The target is a DUF1987 domain-containing protein from the Bacteroidota/Chlorobiota group.

Target sequence: MSEDLKIDGTEDSPTIELNAERGEIVISGRSLPEDAFSFYAPVMNWISSYISSPKSESVFIFKLEYFNTASAKQIFKIVGMANDLSKTHKVSVKWYYDEGDRDMLSSGERFSKLTNLPFEYIQN

Starting nanobody, numbered sequentially along its chain: QVQLQESGGGLVQAGGSLRLSCAASGTTSDFFMEGWYRQAPGKERELVASIYFDILPKYADSVKGRFTISRDNAKNTVYLQMNSLKPEDTAVYYCAVDDNLLDIDDEDYYYWGQGTQVTVSS

The predicted pose of the binder on its target:
Amino acid sequence: MSEDLKIDGTEDSPTIELNAERGEIVISGRSLPEDAFSFYAPVMNWISSYISSPKSESVFIFKLEYFNTASAKQIFKIVGMANDLSKTHKVSVKWYYDEGDRDMLSSGERFSKLTNLPFEYIQN
Amino acid sequence: QVQLQESGGGLVQAGGSLRLSCAASGTTSDFFMEGWYRQAPGKERELVASIYFDILPKYADSVKGRFTISRDNAKNTVYLQMNSLKPEDTAVYYCAVDDNLLDIDDEDYYYWGQGTQVTVSS
């Protein structure tokens, strides 16, 4: 079932906005959940369902201020799913970073390099 | 501080198999990269196999199809299954991990084990 999923963020967990009709996957804010696997499980389930009947174009948007190691593993899984979808459908990845935040920019570059999925890097 | 302990090395005949283990302990067990490197006498250390984010394995061309990297999350242990061993696989094998996404490609920042000897006789 590809209904929209919205999760409001906190100081320690990101805002999640998943829209099937627009093919739009947005993760924003800070990602420091106590249990990253459990926090991201509904996101993973939603994306899996969406990919079974996707739009012709999908956009994955990462507007993260910070994420910890456990969140990085989950984000990498999402990028991997985006890469798999890109083999059959048009996929865009937009990776946002603050001016001077070389760590966030470099993180996106490494995810992109490891998956061979090109990202668009956007300075806030 | 991460501590790594390799085991499973030894002497084996060409065509044989060994499984190396690397158990991690310390203040963190979440790694962006875990890998196996080897160094033969008089040669530079080289990457053999790595696994990124516990899900993406990569292999040196010289070992593809013969070696398999895997992880047991319950034991916080990474393995290297080495099949169809050849004399040129003889080396000290080192486990390496990186818990910092920013220097994942920079070996100077990895945590390293002390190494385990693998000797393949003809």
């Amino acid at each position: 079932m590809s209904e929209d999923l919205k999760i409001d963020g906190t100081e320690d967990s990101p805002t999640i906005e998943l829209n099937a009709e627009r093919g739009e996957i947005v993760i924003s804010g800070r990602s420091l959940p106590e249990d990253a696997f459990s926090f991201y499980a509904p996101v993973m389930n939603w994306i899996s369902s969406y990919i079974s009947s996707p739009k012709s174009e999908s956009v994955f948007i990462f507007k993260l201020e910070y994420f910890n190691t456990a969140s990085a593993k989950q984000i990498f899984k999402i990028v991997g799913m985006a890469n798999d979808l890109s083999k059959t459908h048009k996929v865009s990845v937009k990776w946002y970073y603050d001016e001077g935040d070389r760590d966030m920019l470099s993180s996106g570059e490494r995810f992109s390099k490891l998956t061979n999925l090109p990202f668009e890097y956007i300075q806030n | 501080q991460v501590q790594l302990q390799e085991s499973g090395g030894g002497l084996v005949q060409a065509g044989g198999s060994l499984r190396l283990s690397c158990a991690a302990s310390g203040t963190t067990s979440d790694f962006f990269m875990e890998g196996w490197y080897r160094q033969a006498p008089g040669k530079e250390r080289e990457l053999v196999a790595s696994i990124y984010f516990d899900i993406l394995p990569k292999y040196a061309d010289s070992v593809k199809g013969r070696f398999t990297i895997s992880r047991d999350n319950a034991k916080n242990t990474v393995y290297l299954q080495m099949n169809s061993l050849k004399p040129e696989d003889t080396a000290v094998y080192y486990c390496a991990v990186d818990d910092n996404l920013l220097d994942i490609d920079d070996e100077d920042y990895y945590y390293w084990g002390q190494g385990t000897q693998v000797t393949v006789s003809s």

All structures and binding effects described here are computed rather than measured, and they may be mistaken.

## Design 1: positions 53, 55 and 102

The first mutant changes F to W at position 53, I to V at position 55 and L to R at position 102; its predicted binding is diminished. In the starting nanobody, CDR2 residue F53 lies against target K73, F76, F111 and L114, and I55 meets F76 and K77. In CDR3, L102 touches target D103 and forms a backbone hydrogen bond to R110. The mutant has no reliable pose, so the loss cannot be traced to any one change.

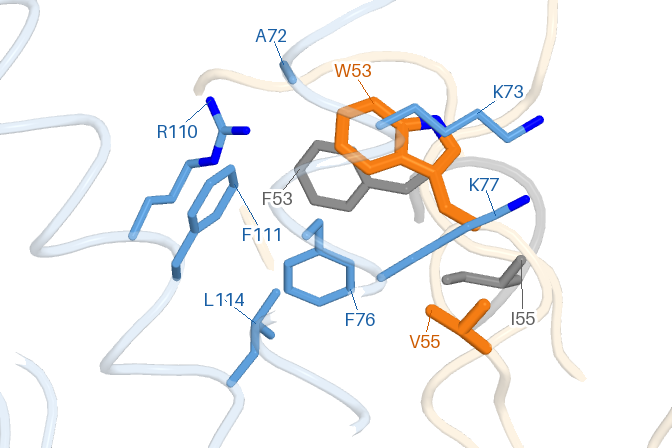
F to W at position 53 and I to V at position 55, with old side chains in gray, new ones in orange and target residues, including K73, F76 and K77, in blue. In every panel, a dashed line is a polar contact in that particular model; the text counts only contacts that most of the models share.

## Design 2: positions 32, 99 and 101

With F to L at position 32, D to E at position 99 and L to I at position 101, modelled binding is much looser than in the starting design. Binder F32, in CDR1, rests on target T69 and A72, while L101 fits against S107, R110 and F111. Binder D99 has no lasting contact. The substitutions are chemically mild, yet no dependable pose emerges, which suggests that shape matters here as well as hydrophobicity.

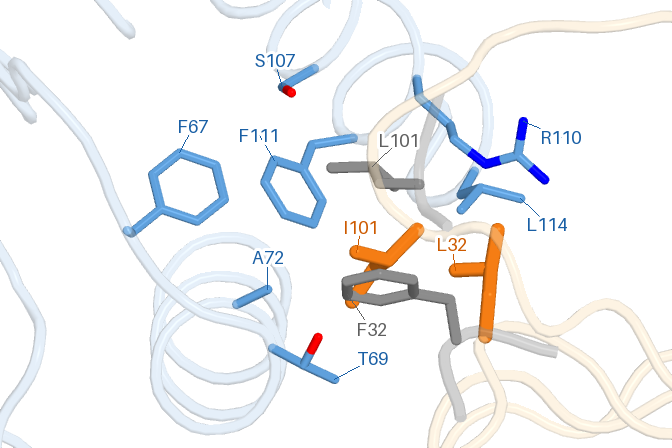
L to I at position 101 and F to L at position 32, with target T69, A72, R110 and F111.

## Design 3: positions 30, 53 and 102

Changing D to R at position 30, F to L at position 53 and L to V at position 102 is expected to weaken binding greatly. Binder D30 only grazes target T69, but its charge is reversed, and the other mutations shrink side chains that touch the target. Losing the ring that lies on target F76 and F111 may be costly, although the pose is too uncertain to confirm this.

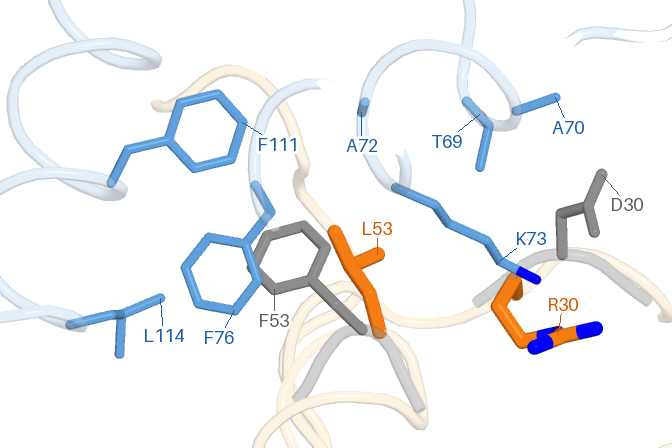
F to L at position 53 and D to R at position 30, with target T69, K73, F76 and F111.

## Design 4: positions 58 and 101

This mutant carries K to L at position 58 and L to G at position 101; predicted binding is sharply diminished, and the binder cannot be placed with confidence. Binder K58 only brushes target L114. Glycine removes the whole side chain that meets target S107, R110 and F111, and it makes the loop more flexible, so it is the likelier cause.

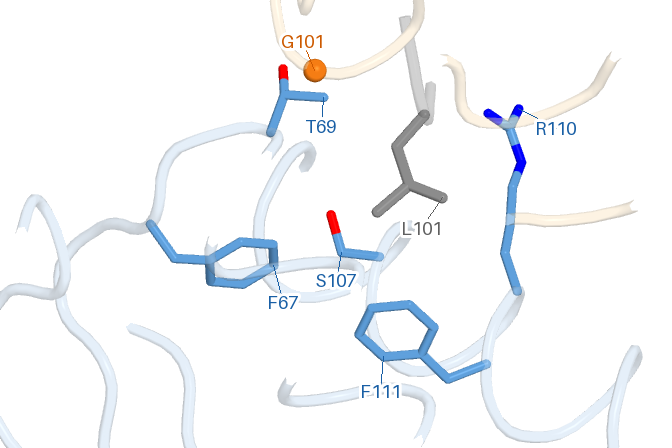
L to G at position 101, laid onto the earlier design's pose, with target S107, R110 and F111.

## Design 5: positions 52 and 101

Y to W at position 52, together with L to E at position 101, gives looser computed binding than the starting design. Binder Y52, in CDR2, leans on target L114, and tryptophan needs more room there. Glutamate might pair with target R110, but it also brings a charge to the nonpolar face of F111. No convincing pose is available to test either idea.

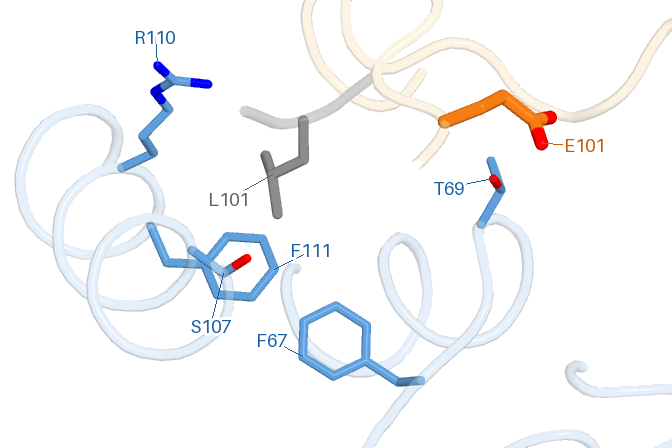
L to E at position 101, laid onto the earlier design's pose, with target S107, R110 and F111.

## Design 6: positions 101 and 104

L to H at position 101 and I to V at position 104 are expected to weaken binding. Both original CDR3 residues lie against target R110. Histidine is more polar than leucine and valine is shorter than isoleucine, so either could reduce nonpolar contact, but the pose is again unresolved. The starting sequence remains the best design so far.

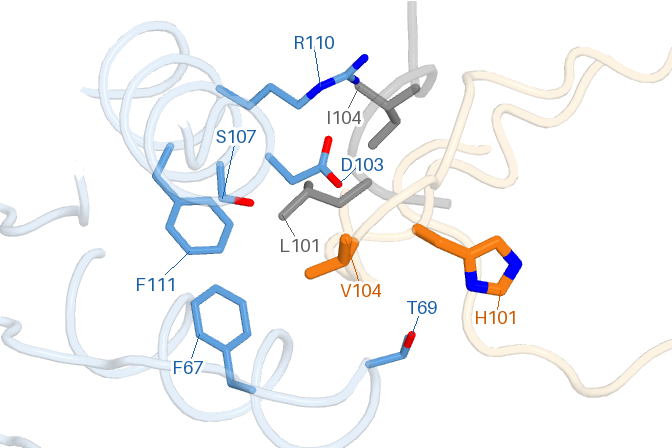
L to H at position 101 and I to V at position 104, with target S107, R110 and F111.

## Design 7: positions 53, 101 and 102

This mutant combines F to W at position 53, L to Y at position 101 and L to R at position 102; predicted binding is enhanced. Binder W53 keeps target K73 and F76 and reaches A72, giving up F111 and L114. Y101 lies on A72 and F111 and hydrogen-bonds to S107, while R102 retains the backbone bond to R110. The salt bridge to target K73 passes from binder D54 to D30, and Y52 gains F76. Binder D103 also comes near target D103, a potentially repulsive pairing.

Design 1 also contains W53 and R102, so the difference lies in adding Y101, retaining I55, or both. Tyrosine plausibly suits this partly polar site by offering both a ring and a hydroxyl. All three mutations are carried forward.

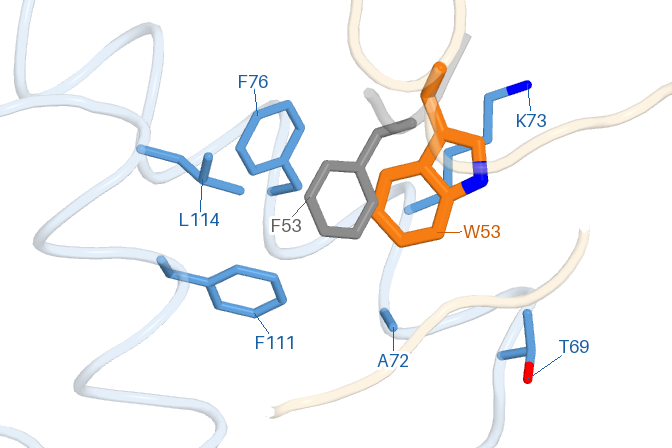
F to W at position 53, with target A72, K73, F76, F111 and L114.

## Design 8: positions 32 and 101

With F to M at position 32 and Y to D at position 101, modelled binding is far looser than in the best design so far. In that design, binder F32 rests on target R110 and Y101 covers A72 and F111. Both rings are lost, and a short acid is probably a poor partner for the nonpolar surface that Y101 covers. No trustworthy pose remains.

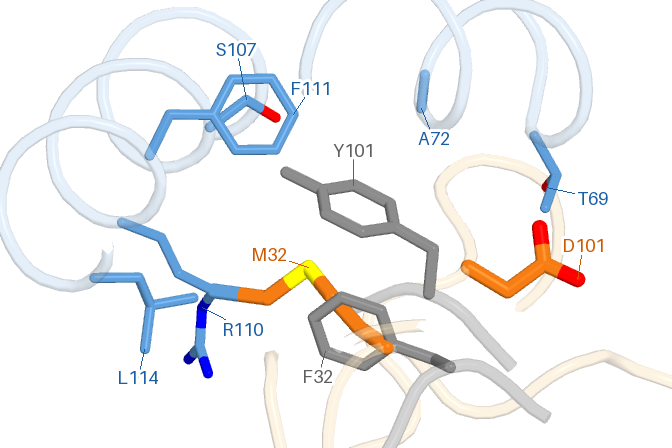
Y to D at position 101 and F to M at position 32, with target A72, S107, R110 and F111.

## Design 9: positions 55 and 57

I to V at position 55 and P to T at position 57 are expected to improve binding. In design 7, binder I55 touches only target K77, whereas the smaller V55 meets both F76 and K77. Neither residue at position 57 holds a steady contact, but replacing proline may let CDR2 settle differently. Binder F32 also gains target F76, and Y101 gains T69.

The mutations are kept as a pair, with their separate contributions unknown. Since valine is acceptable here, Y101 becomes the likelier explanation for the difference between designs 1 and 7.

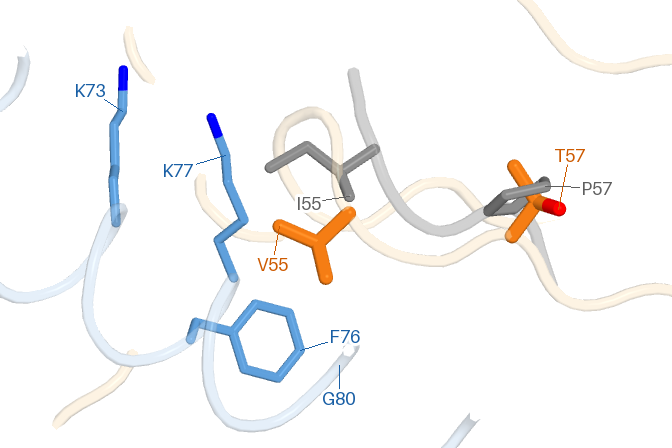
I to V at position 55 and P to T at position 57, with target K73, F76, K77 and G80.

## Design 10: positions 32 and 56

This mutant has F to V at position 32 and L to P at position 56; predicted binding is greatly diminished, with no well-defined pose. Binder F32 now spans target F76, R110, F111 and L114, and L56 shares F76 and L114. Valine is probably too small to cover that surface, and proline both shortens the side chain and constrains the CDR2 backbone.

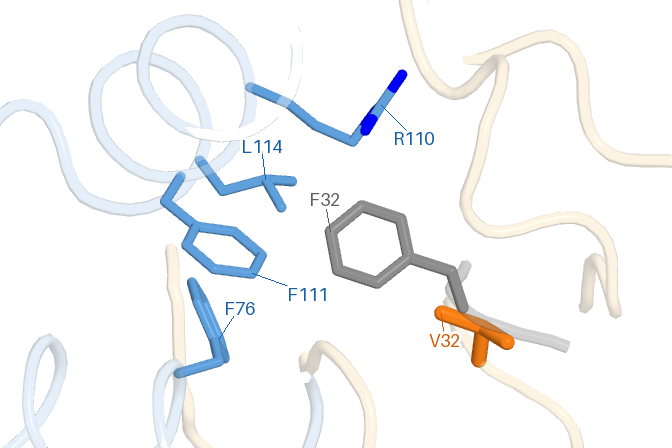
F to V at position 32, with target F76, R110, F111 and L114.

## Design 11: positions 56 and 109

L to I at position 56, with Y to K at position 109, gives tighter computed binding than the best design so far. Binder I56 touches target F76 and L114 just as leucine does, and position 109, in CDR3, has no steady contact before or after. The contacts therefore do not explain the gain, which might reflect a subtler fit or the added positive charge. Both mutations are retained.

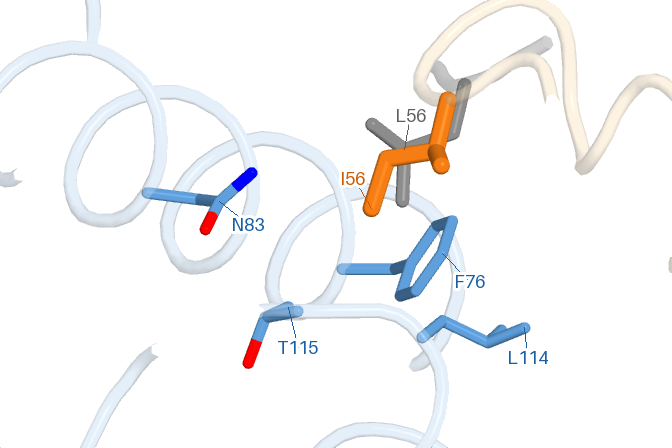
L to I at position 56, with target F76, L114 and T115.

## Design 12: positions 32 and 101

F to W at position 32 and Y to F at position 101 are expected to weaken binding. Binder W32 keeps target F76, F111 and L114 but loses R110. F101 stays on A72 and F111 and gains S107 and R110, but it lacks the hydroxyl that now bonds Y101 to target T69. Binder R102 leaves target D103, and D105 no longer lies against R110. The close approach of the two D103 residues also disappears, apparently without making up for these losses. Aromatic character alone seems insufficient for this pair of positions.

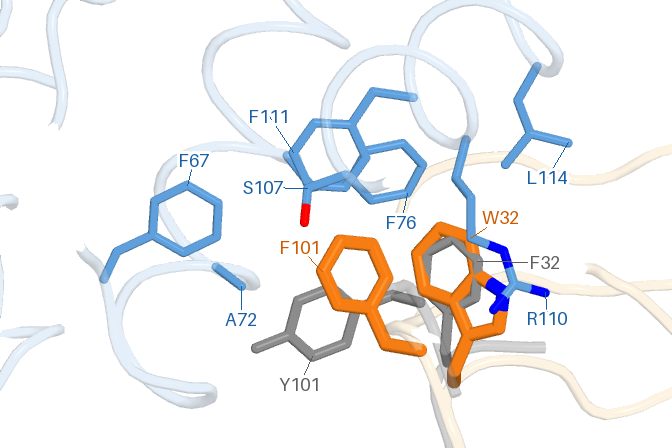
Y to F at position 101 and F to W at position 32, with target A72, F76, R110 and F111.

## Design 13: positions 32 and 52

This mutant changes F to Y at position 32 and Y to L at position 52; predicted binding is much diminished. Binder L52 keeps the tyrosine's contacts with target F76 and L114. Y32 hydrogen-bonds to R110 and still touches L114, but it leaves F76 and F111, perhaps because its hydroxyl draws the ring away from them. Binder I56 also loses L114, N100 loses its backbone bond to R110, and Y101 trades its bond to T69 for a backbone bond to R110.

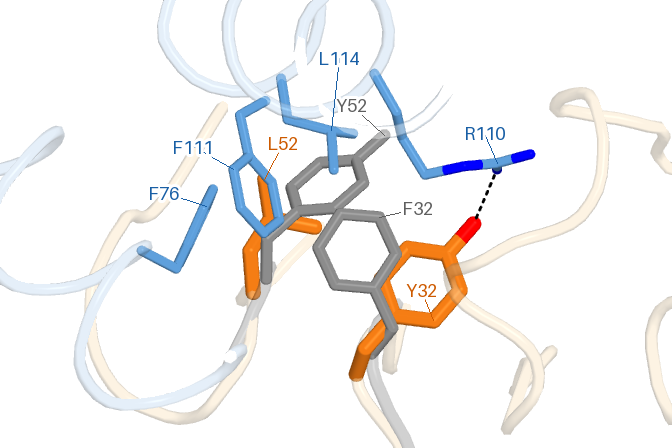
F to Y at position 32 and Y to L at position 52, with target F76, R110, F111 and L114.

## Design 14: positions 56 and 103

With I to L at position 56 and D to P at position 103, modelled binding is looser than in the best design so far. The restored leucine meets the same target residues, F76 and L114. Proline removes the like-charge pairing and rests on target D103 and S106, but the backbone bond from this position to R110 is lost. So are binder Y101's bond to T69, F32's contact with F111 and R102's contact with target D103. Preserving the shape of CDR3 may matter more than relieving the repulsion, though the reversal at position 56 could also contribute.

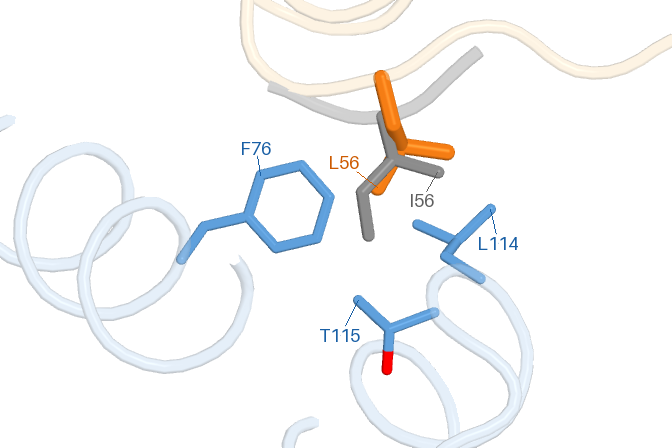
I to L at position 56, with target F76, L114 and T115.

## Design 15: positions 101 and 103

Y to R at position 101 and D to N at position 103 are expected to weaken binding severely. Binder Y101 holds target T69, A72 and F111, whereas R101 makes no stable contact, possibly because target R110 repels it. N103 merely skims R110, without the aspartate's backbone bond. The salt bridge from binder D98 to R110 disappears too, as do R102's contacts with target F67 and D103, so much of CDR3 disengages.

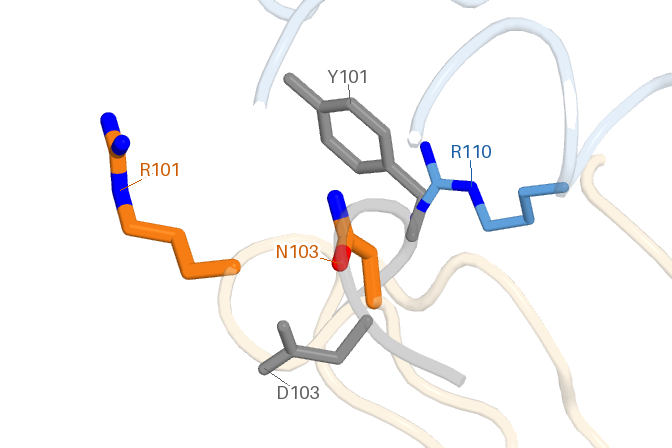
Y to R at position 101 and D to N at position 103, with the old binder laid onto the new pose beside target R110.

## Design 16: positions 56 and 101

This mutant carries I to Y at position 56 and Y to G at position 101; predicted binding is strongly diminished. Binder Y56 still meets target F76 and L114, but G101 leaves T69, A72 and F111 and hardly reaches R110. The pose shifts: binder F32 loses F76 and F111, and K58 loses its bond to the backbone of L114. A new salt bridge from binder D105 to target K113 does not compensate. As in design 4, glycine probably removes an anchor, although the bulkier Y56 may share in the shift.

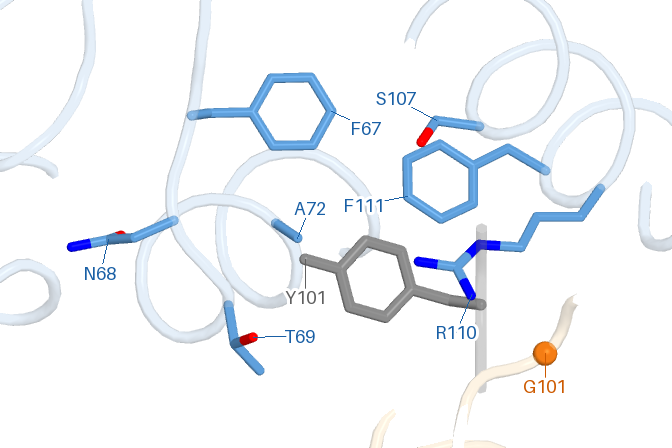
Y to G at position 101, with target T69, A72, R110 and F111.

## What the predictions favor

The best design overall is design 11, which has a confidently modelled interface and far better predicted binding than the start. It differs from the start by W53, V55, I56, T57, Y101, R102 and K109.

Final sequence: QVQLQESGGGLVQAGGSLRLSCAASGTTSDFFMEGWYRQAPGKERELVASIYWDVITKYADSVKGRFTISRDNAKNTVYLQMNSLKPEDTAVYYCAVDDNYRDIDDEDKYYWGQGTQVTVSS

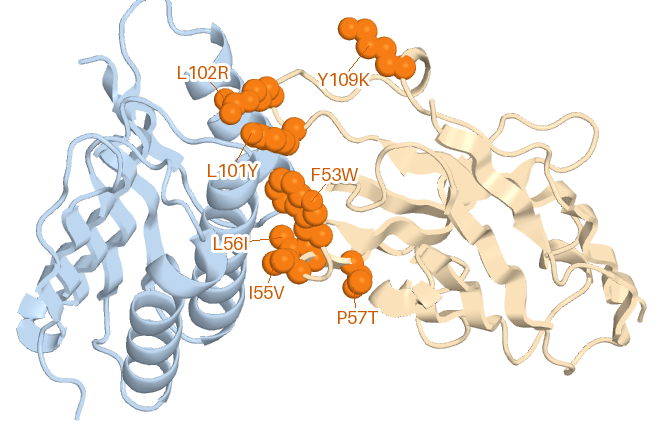
The whole final complex, with the target in pale blue, the binder in pale orange and the side chains that differ from the start as orange spheres.

Because every design changes several residues, the preferences at single positions are inferences. The predictions favor covering the helical patch of target F76, F111 and L114 with aromatic residues at binder positions 32, 52 and 53, here F, Y and W. Compact branched residues, V55 and I56, complete the cover. Position 101 favors tyrosine, with its ring on target A72 and F111 and its hydroxyl available to T69.

Around this core, the models favor polar partners. Binder D30 pairs with target K73, while D98 and D105 pair with R110, which also forms hydrogen bonds with the backbone of binder N100 and D103. Binder K58 and R102 bond to the target backbone at L114 and F67, respectively.

The predictions argue against replacing binder F32, placing glycine or a charge at position 101, and introducing proline at position 56 or 103. They also caution against removing the apparent repulsion at binder D103 at the expense of its backbone bond to target R110.